Side-chain recognition between a nanobody and proline racemase

Target, proline racemase: MIYDAENTFLWQKDVASVGTGGIDSDVVYLGKGDAVQPLWLAVTVSAPLSDDATVTVETSEKETMAGKKTLGTFTLAKGERKLAAKLPVGVLGYVRVHVAAASGTLGAAKMNAVLVLDTDL

Starting nanobody binder: QVQLVESGGGLVRTGGSLRLSCAASGSGYLILRAKWYRQAPGLQREWIATINLFGGTDYASSVEGRFTGSRENEETVYLYLNNLEPEDTAVYYCEVKLARYRENYWGQGTQVTVSS

Modelled complex:
């Protein structure tokens, strides 16, 4: 049984034309508060990016993401293929990531962004 | 359905080398962690190596220095077997944890036979 499309922000997302305006992921419901066992954001790309990718974790009490707050911002550096970051505290229920290029475009790659347990790393 | 494919086993002389591979066949898989095990006839399955998503590796003392795990890409890992000895004769299994899947997945095994 597939455990969890609901822990997936991006899956095999074509990011070739993602620029400084960025893209929003799917919204994931985690419930209010923080998990007893830490969750990690794992971001992978199929090829090295053409620019740094800024990955911003956003949360809201609403599925529409109205009233969103930023929980944290992380960088998948140009040339890197992987980023792991502990999910920041303060989840309000719904979470998504916003992914943007620092100055140009991210280039030809497919991106995964998923929540994992620290024992999965 | 997820299908794991192990390959690279075979017959090799003492002192020889083999490369085993473990691939999550299909589209769109991400191996978070792979573990290699082996099982000689009549013995319990033995953990021998772990390869993590972000480059960490760990080895059983019986193979450390001789075996090297590496990741090819999101869907494929390798185990390099060097300086093989007859005691390394076993079926080698890969167990993987895939992103978005609750269960760990096992291959059916690949036979390694080391002759004197």
């Amino acid at each position: 049984m597939i455990y969890d499309a609901e822990n997936t922000f991006l899956w095999q997302k074509d990011v070739a034309s993602v620029g400084t305006g960025g893209i929003d992921s799917d919204v994931v419901y985690l419930g209010k508060g923080d998990a007893v066992q830490p969750l990690w954001l794992a971001v992978t790309v199929s090829a090295p990016l053409s620019d740094d990718a800024t990955v911003t974790v956003e949360t809201s009490e609403k599925e529409t993401m109205a009233g969103k707050k930023t929980l944290g911002t992380f960088t998948l550096a140009k040339g890197e293929r992987k980023l792991a970051a502990k999910l920041p505290v303060g989840v309000l229920g719904y979470v998504r990531v916003h992914v943007a290029a620092a100055s140009g475009t991210l280039g030809a790659a497919k991106m995964n962004a998923v929540l994992v347990l620290d024992t999965d790393l | 359905q997820v299908q794991l494919v192990e390959s690279g086993g075979g017959l090799v002389r003492t002192g020889g080398s083999l490369r085993l591979s473990c691939a999550a066949s299909g589209s769109g898989y991400l191996i978070l962690r792979a573990k290699w095990y082996r099982q000689a006839p009549g013995l319990q399955r033995e953990w021998i190596a772990t390869i993590n998503l972000f480059g960490g590796t760990d080895y059983a003392s019986s193979v450390e220095g001789r075996f090297t795990g590496s990741r090819e890409n999101e869907e494929t890992v390798y185990l390099y077997l060097n300086n093989l000895e007859p005691e390394d004769t076993a079926v080698y299994y890969c167990e993987v944890k895939l992103a978005r899947y609750r269960e760990n997945y096992w291959g059916q095994g690949t036979q390694v036979t080391v002759s004197s």

The target site combines a largely nonpolar strand surface, including Trp11, Ala42, Thr44, Ala84 and Val116, with residues near both ends of the chain. At the start, binder Leu30 rests on target Trp11, Phe54 covers the area around target Ala42 and Ala84, Arg33 hydrogen-bonds to the backbone of target Thr119, and Arg100 lies along target Thr8 and Trp11. Numbering is sequential along each chain and follows no antibody scheme. All structures and binding effects are computed, not measured, and may be mistaken.

1. L30M changes a leucine in the binder's CDR1 loop that touches target Trp11 and Thr44. Given L30M, the variant is expected to surpass the starting design in binding, and it becomes the running best. Met30 keeps target Trp11 and reaches Val114, while binder Lys97 gains a salt bridge to target Asp120. The longer, unbranched side chain probably adapts better to this nonpolar surface.

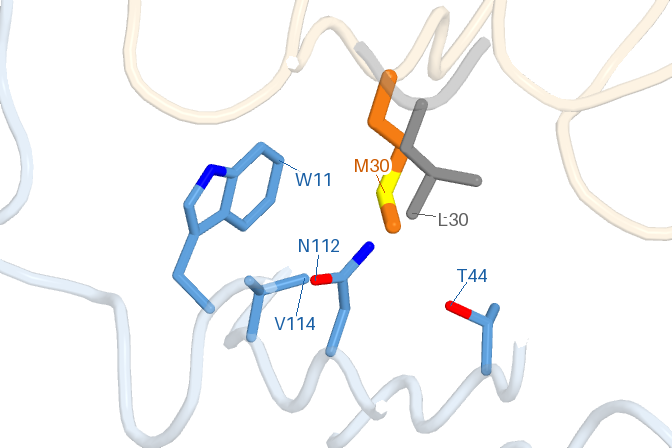
L30M, with the old side chain gray, the new one orange, and target Trp11, Thr44, Asn112 and Val114 blue. The close-ups each come from a single predicted structure, whose polar contacts are dashed; some don't hold up in repeat predictions, and the text doesn't count them.

2. R100E and Y101I alter CDR3, where Arg100 engages target Tyr3, Asp4, Thr8 and Trp11, and Tyr101 touches target Met1 and Tyr3. Predicted binding after these edits is greatly reduced. No reliable bound arrangement emerges. Placing a carboxylate near target Asp4 may contribute, although the two edits cannot be separated.

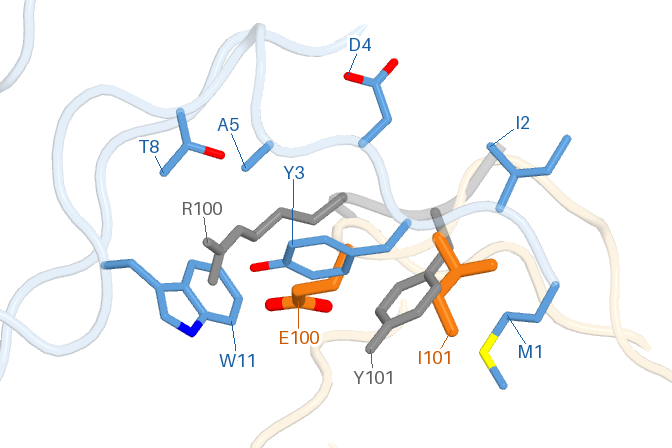
R100E and Y101I overlaid on the earlier pose, with target Tyr3, Asp4, Thr8 and Trp11.

3. L53I and G55L alter CDR2, where Leu53 shares a backbone hydrogen bond with target Asp120 and Gly55 has no lasting contact. The variant is predicted to bind more strongly than the running best, and both edits are kept. The binder shifts, the Ile53 backbone bonds to target Lys82, and Leu55 meets target Leu121. Added nonpolar contact may help, but neither edit is tested alone.

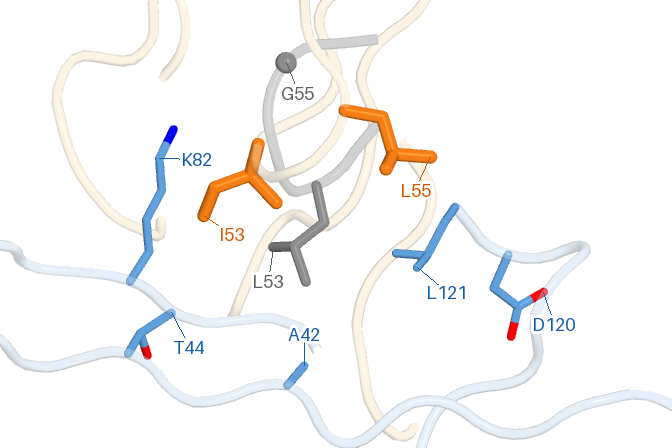
L53I and G55L with target Lys82, Asp120 and Leu121.

4. K97Y replaces the CDR3 lysine that forms a salt bridge with target Asp120. The binder bearing K97Y is predicted to underperform the running best. Tyr97 hydrogen-bonds to the same aspartate, but binder Arg33 and Arg100 lose hydrogen bonds to target Thr119 and Thr8, respectively. A bulky neutral ring seems a poorer partner for this carboxylate.

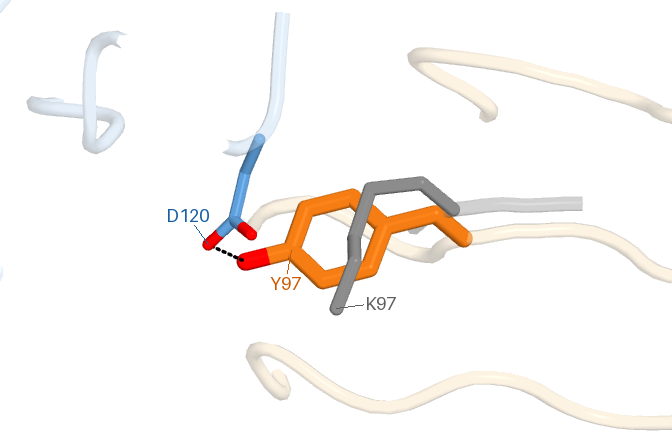
K97Y with target Asp120.

5. R33I, N52T, R100Q and R102F span all three binding loops. Arg33 bonds to the backbone of target Thr119 and Asp120, Asn52 grazes target Leu121, Arg100 engages target Ala5, Thr8, Trp11 and Val114, and Arg102 touches target Tyr3. Against the running best, computed binding is much weaker. The complex cannot be placed with confidence; removing three positive charges beside an acidic site is one possible cause.

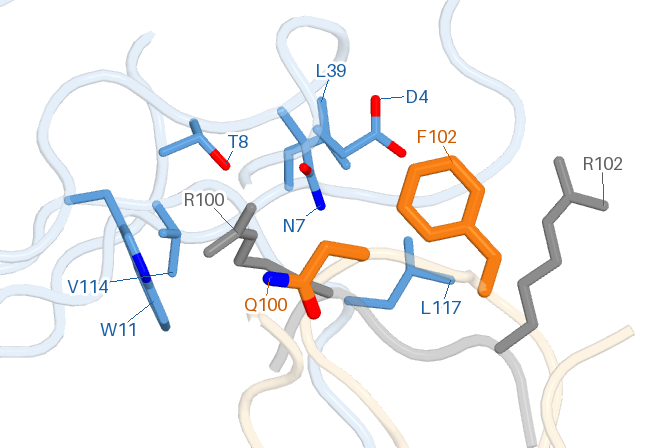
R100Q and R102F with target Asp4, Thr8, Trp11 and Val114.

6. N52E changes a CDR2 asparagine that only brushes target Leu121. For binding, N52E is predicted to be severely detrimental. No dependable complex is found. Repulsion between the new carboxylate and nearby target Asp120 is plausible, showing how a residue with little contact can still matter.

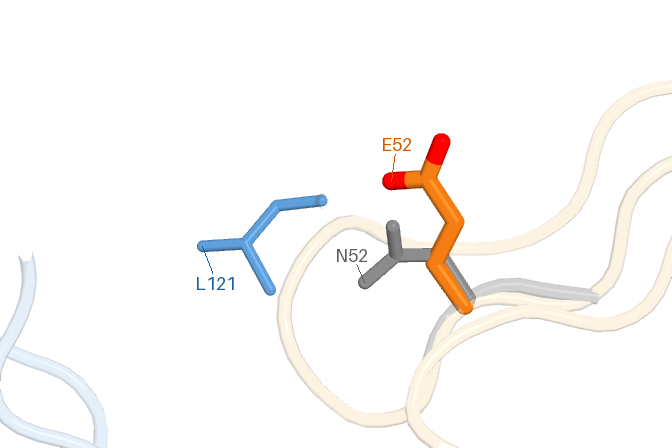
N52E overlaid on the earlier pose, with target Leu121.

7. L32V, R33H, L55W and K97H surround the target's last residues. Leu32 touches target Val116 and Leu121, Arg33 the Thr119 and Asp120 backbone, Leu55 target Leu121, and Lys97 target Asp120. Given these edits, the variant is expected to roughly equal the running best, which is retained. Both histidines contact target Asp120, Trp55 adds target Trp40 and Ala84, and Val32 loses target Val116. Gains and losses may cancel.

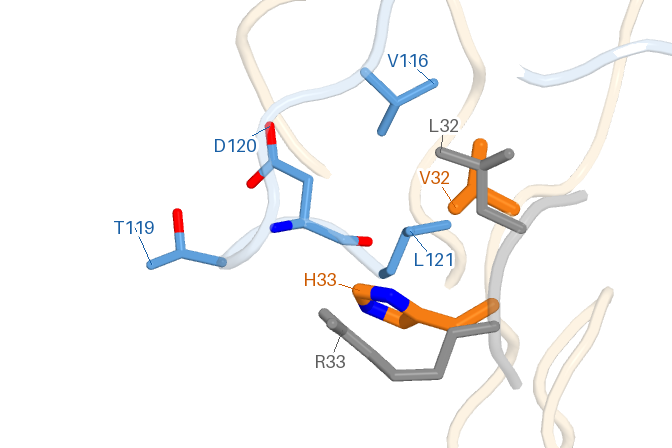
R33H and L32V with target Val116, Thr119, Asp120 and Leu121.

8. G28L, N52I, F54W and L55Y alter CDR1 and CDR2. Gly28 grazes target Trp11, Asn52 and Leu55 border target Leu121, and Phe54 covers target Ala42, Thr44, Lys82, Leu83, Ala84 and Leu121. Modelled binding after these edits is sharply reduced. Leu28 gains target Gln12, but Trp54 contacts only target Trp40, Ala84 and Leu121, and binder Met30 leaves target Trp11. The indole may fit poorly where the phenyl ring sits, though any of the edits could contribute.

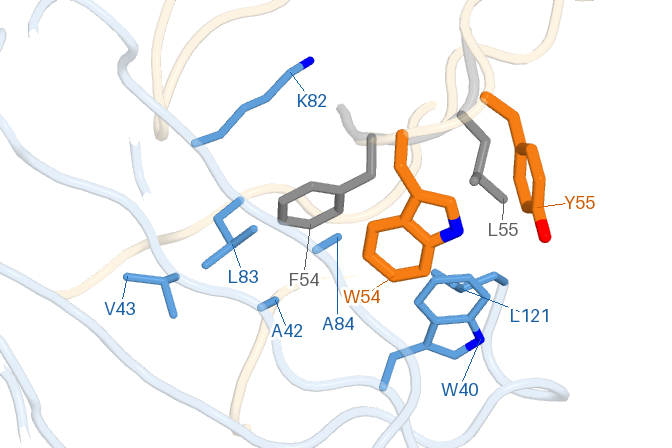
F54W and L55Y with target Trp40, Ala42, Ala84 and Leu121.

9. M30Q, F54W, K97H and R102V come together. Met30 touches target Trp11, Ala42, Thr44 and Val114, Phe54 covers the adjoining patch, Lys97 pairs with target Asp120, and Arg102 meets target Tyr3. The variant is predicted to bind far less strongly than the running best. Its placement is uncertain, but a polar amide and a larger ring might both disturb the nonpolar contact.

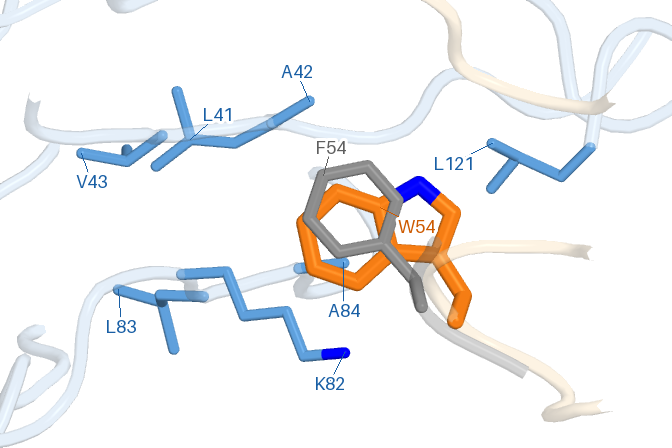
F54W overlaid on the earlier pose, with target Ala42, Lys82, Leu83 and Ala84.

10. Y29L, M30W, F54W and R100M affect Tyr29, which grazes target Trp11, Met30 and Arg100, which lie against it, and Phe54 over target Ala42. The binder bearing them is expected to underperform the running best by a wide margin. No credible complex results. Two tryptophans may crowd the surface, and methionine lacks arginine's hydrogen-bond donors.

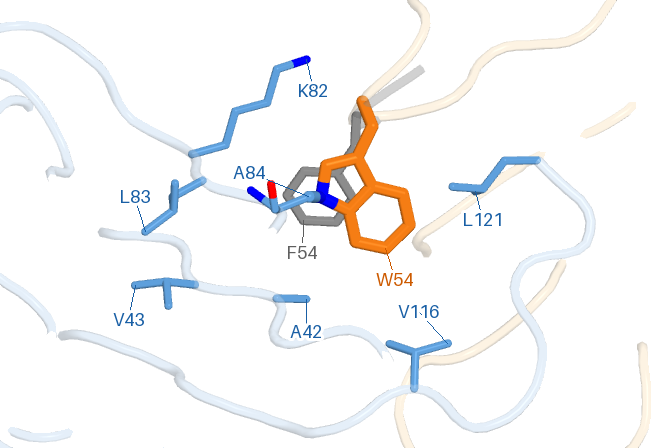
F54W with target Ala42, Lys82, Ala84 and Leu121.

11. M30N, R100F, Y101L and R102W replace Met30 and Arg100, both against target Trp11 and Val114, and Tyr101 and Arg102, both beside target Tyr3. Against the running best, predicted binding is far weaker. Without a trustworthy structure the cause is unclear; a short polar residue at 30 and bulky rings in CDR3 are both candidates.

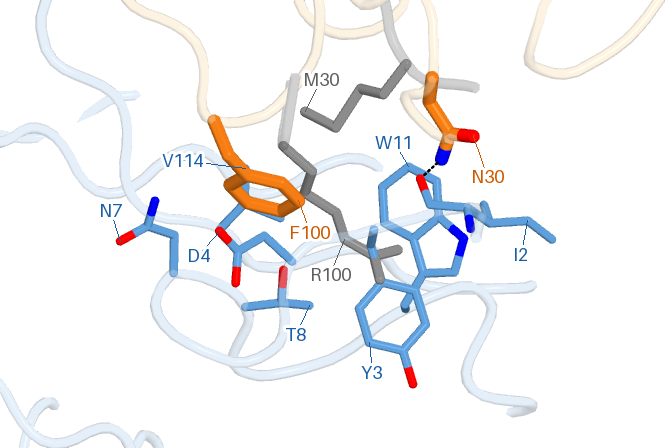
R100F and M30N with target Tyr3, Thr8, Trp11 and Val114.

12. Y29L, A34V, G56S and D58E fall in CDR1 and CDR2. Tyr29 skims target Trp11, and the others make no persistent contact. For binding, the combination is predicted to be beneficial, and all four edits enter the running best. The new residues add no contacts, but binder Met30 gains target Asn112 and Leu55 gains target Trp40. Direct contacts do not explain the result; the loops may settle differently.

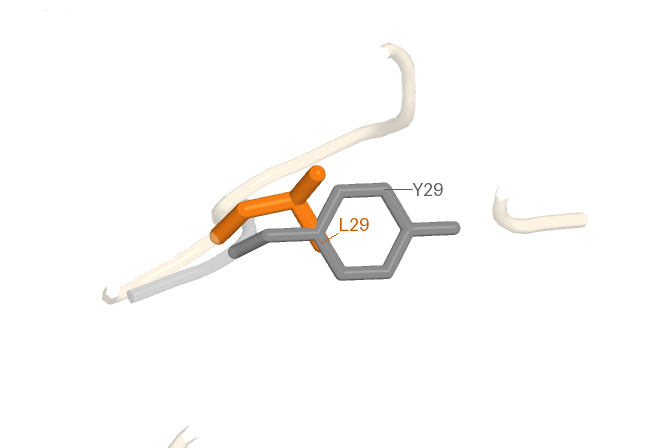
Y29L, with no target residue near enough to be drawn.

13. M30L, N52D, L55G and S56G restore three starting residues and introduce an aspartate. Met30 occupies the patch around target Trp11, Asn52 brushes target Leu121, Leu55 touches target Trp40 and Leu121, and Ser56 has no stable partner. Given these edits, the variant is expected to fall far short of the running best. No binding geometry is well supported. Asp52 recalls the charge of N52E, but the reversions may also cost contact.

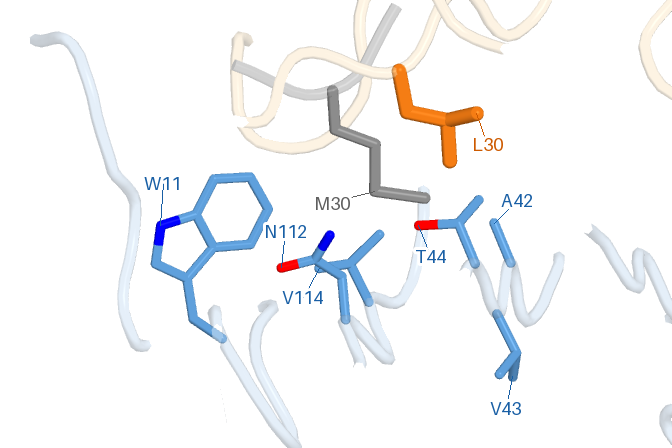
M30L with target Trp11, Ala42, Thr44, Asn112 and Val114.

14. N52R puts a long, positive side chain where asparagine grazes target Leu121. Predicted binding after N52R is reduced. Arg52 forms a salt bridge with target Asp120, and binder Arg33 pairs with target Asp118 and Asp120. However, binder Met30, Phe54 and Leu55 lose target Ala42, Thr44 and Trp40, respectively. The new ion pairs apparently do not repay the lost packing.

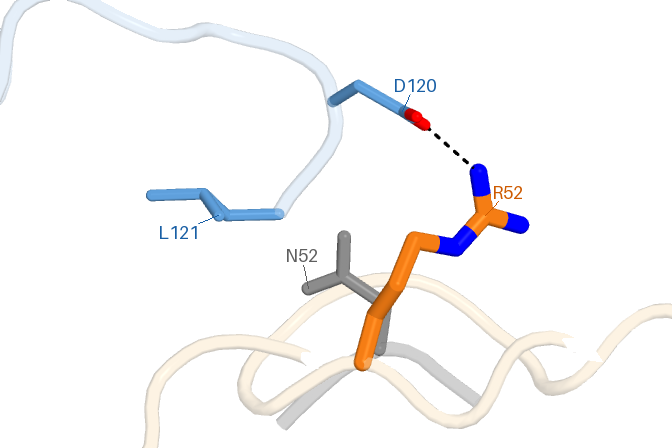
N52R with target Asp120 and Leu121.

15. E103R reverses the charge of a CDR3 residue with no regular target contact. The variant is computed to bind less strongly than the running best. Arg103 reaches target Ile2, but binder Lys97 loses its salt bridge with target Asp120, and Arg100 leaves target Val114. The glutamate may help position its positively charged neighbours.

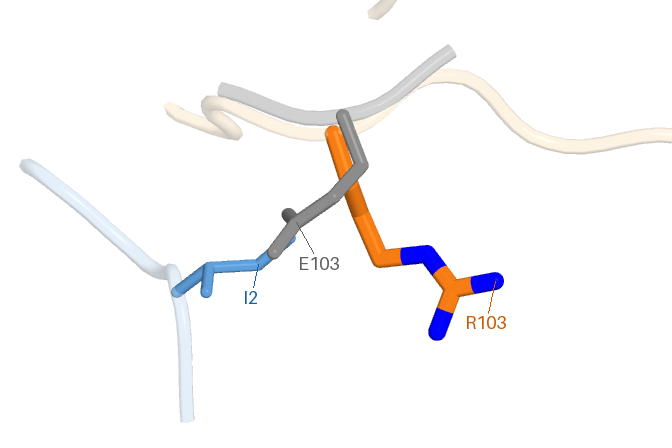
E103R with target Ile2.

16. G28T adds a side chain where CDR1 passes lightly over target Trp11 and Gln12. The binder bearing G28T is predicted to underperform the running best. Thr28 rests against target Gln12, while binder Phe54 loses target Thr44 and Lys82, and the Lys97 salt bridge disappears. Bulk at this edge may displace the binder from more useful contacts.

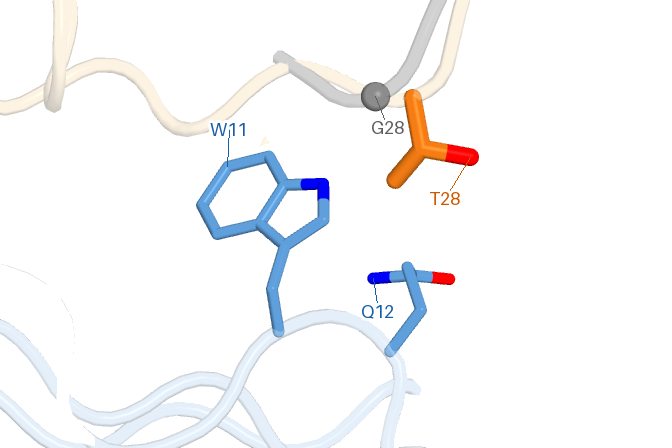
G28T with target Trp11 and Gln12.

17. R33Q, I53V, R100N and Y101W span the three loops. Arg33 now only skirts target Thr119 to Leu121, the Ile53 backbone bonds to target Lys82, Arg100 engages the area around target Thr8 and Trp11, and Tyr101 grazes target Tyr3. Against the running best, expected binding is much weaker. The complex is poorly defined. Asn100 may be too short to replace arginine, though its effect is not isolated.

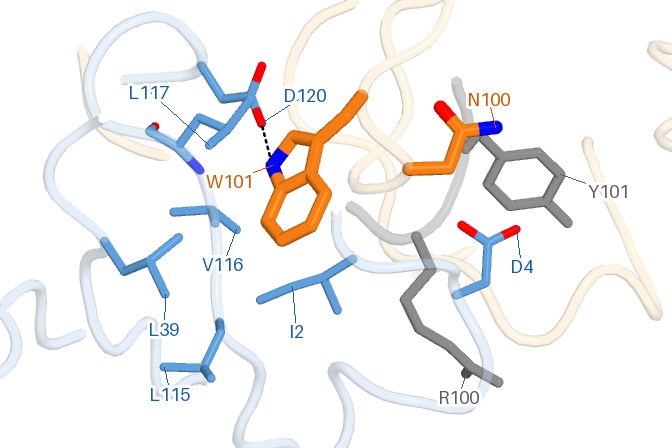
R100N and Y101W with target Ile2, Asp4, Leu117 and Asp120.

18. Y101E and E103R alter Tyr101, in light contact with target Tyr3, and Glu103, which has no consistent target partner. For binding, the pair is predicted to be strongly detrimental. The binder shifts, Glu101 merely grazes target Leu117, Ile53 loses its bond to target Lys82, and Phe54 leaves target Lys82 and Leu83. Rearranging charges in CDR3 seems to unseat CDR2.

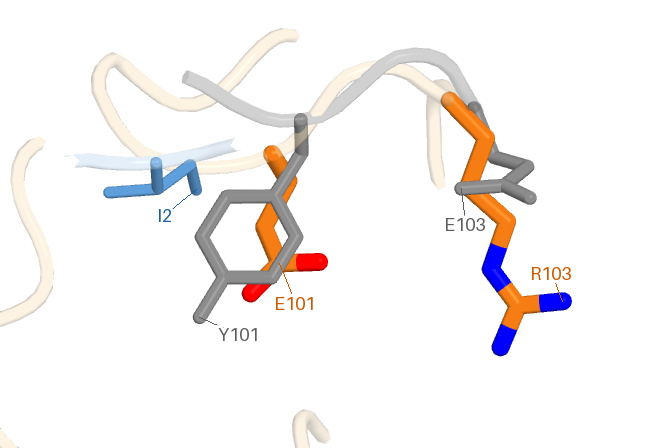
Y101E and E103R with target Ile2, the old binder overlaid on the new pose.

19. R33Y and L55V replace Arg33, loosely beside target Thr119 to Leu121, and Leu55, against target Trp40 and Leu121. Given these edits, the variant is expected to fall short of the running best. Tyr33 meets target Asp120, but Val55 holds no contact, and binder Leu32 loses target Leu121. Valine probably lacks the reach, although the tyrosine may share responsibility.

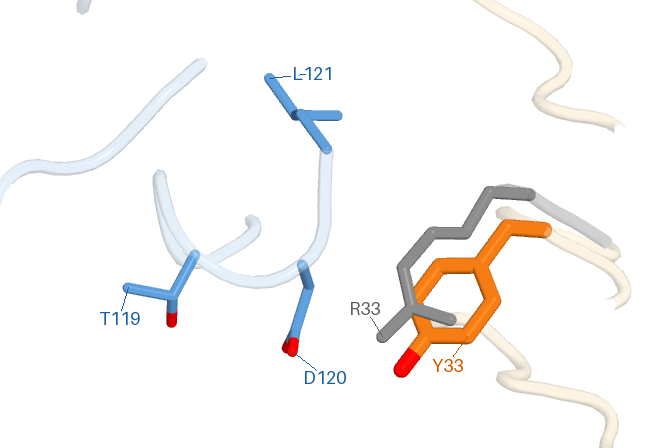
R33Y with target Thr119, Asp120 and Leu121.

The overall best is variant 12, carrying Y29L, L30M, A34V, L53I, G55L, G56S and D58E. It is predicted to bind far better than the start, with moderate confidence in the modelled interface.

Final binder: QVQLVESGGGLVRTGGSLRLSCAASGSGLMILRVKWYRQAPGLQREWIATINIFLSTEYASSVEGRFTGSRENEETVYLYLNNLEPEDTAVYYCEVKLARYRENYWGQGTQVTVSS

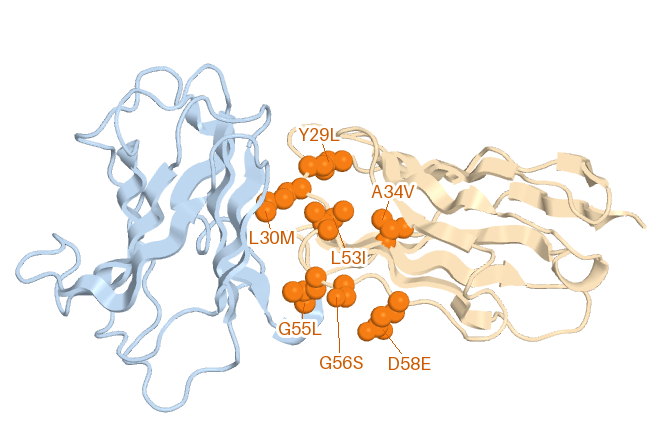
The final complex, with the target pale blue, the binder pale orange and side chains that differ from the start as orange spheres.

The predictions favor close nonpolar packing on the target's strands: flexible methionine at binder position 30 against target Trp11 and Val114, and phenylalanine at 54 over target Ala42, Thr44 and Lys82 to Ala84. Binder Leu32 covers target Val116 and Leu121, while position 55 appears to need a nonpolar side chain long enough to reach target Trp40 and Leu121. Around this core, the favored polar contacts join binder Lys97 to target Asp120, the Ile53 backbone to target Lys82, and Arg100 to target Thr8, with the arginine also lying along target Trp11.

The predictions disfavor charge at binder position 52, especially negative charge, as well as threonine at 28, tyrosine at 97 and arginine at 103. Every variant replacing Phe54 or Arg100 fares much worse, although always alongside other edits. Overall, they favor preserving the central packing over adding a peripheral contact or salt bridge at its expense.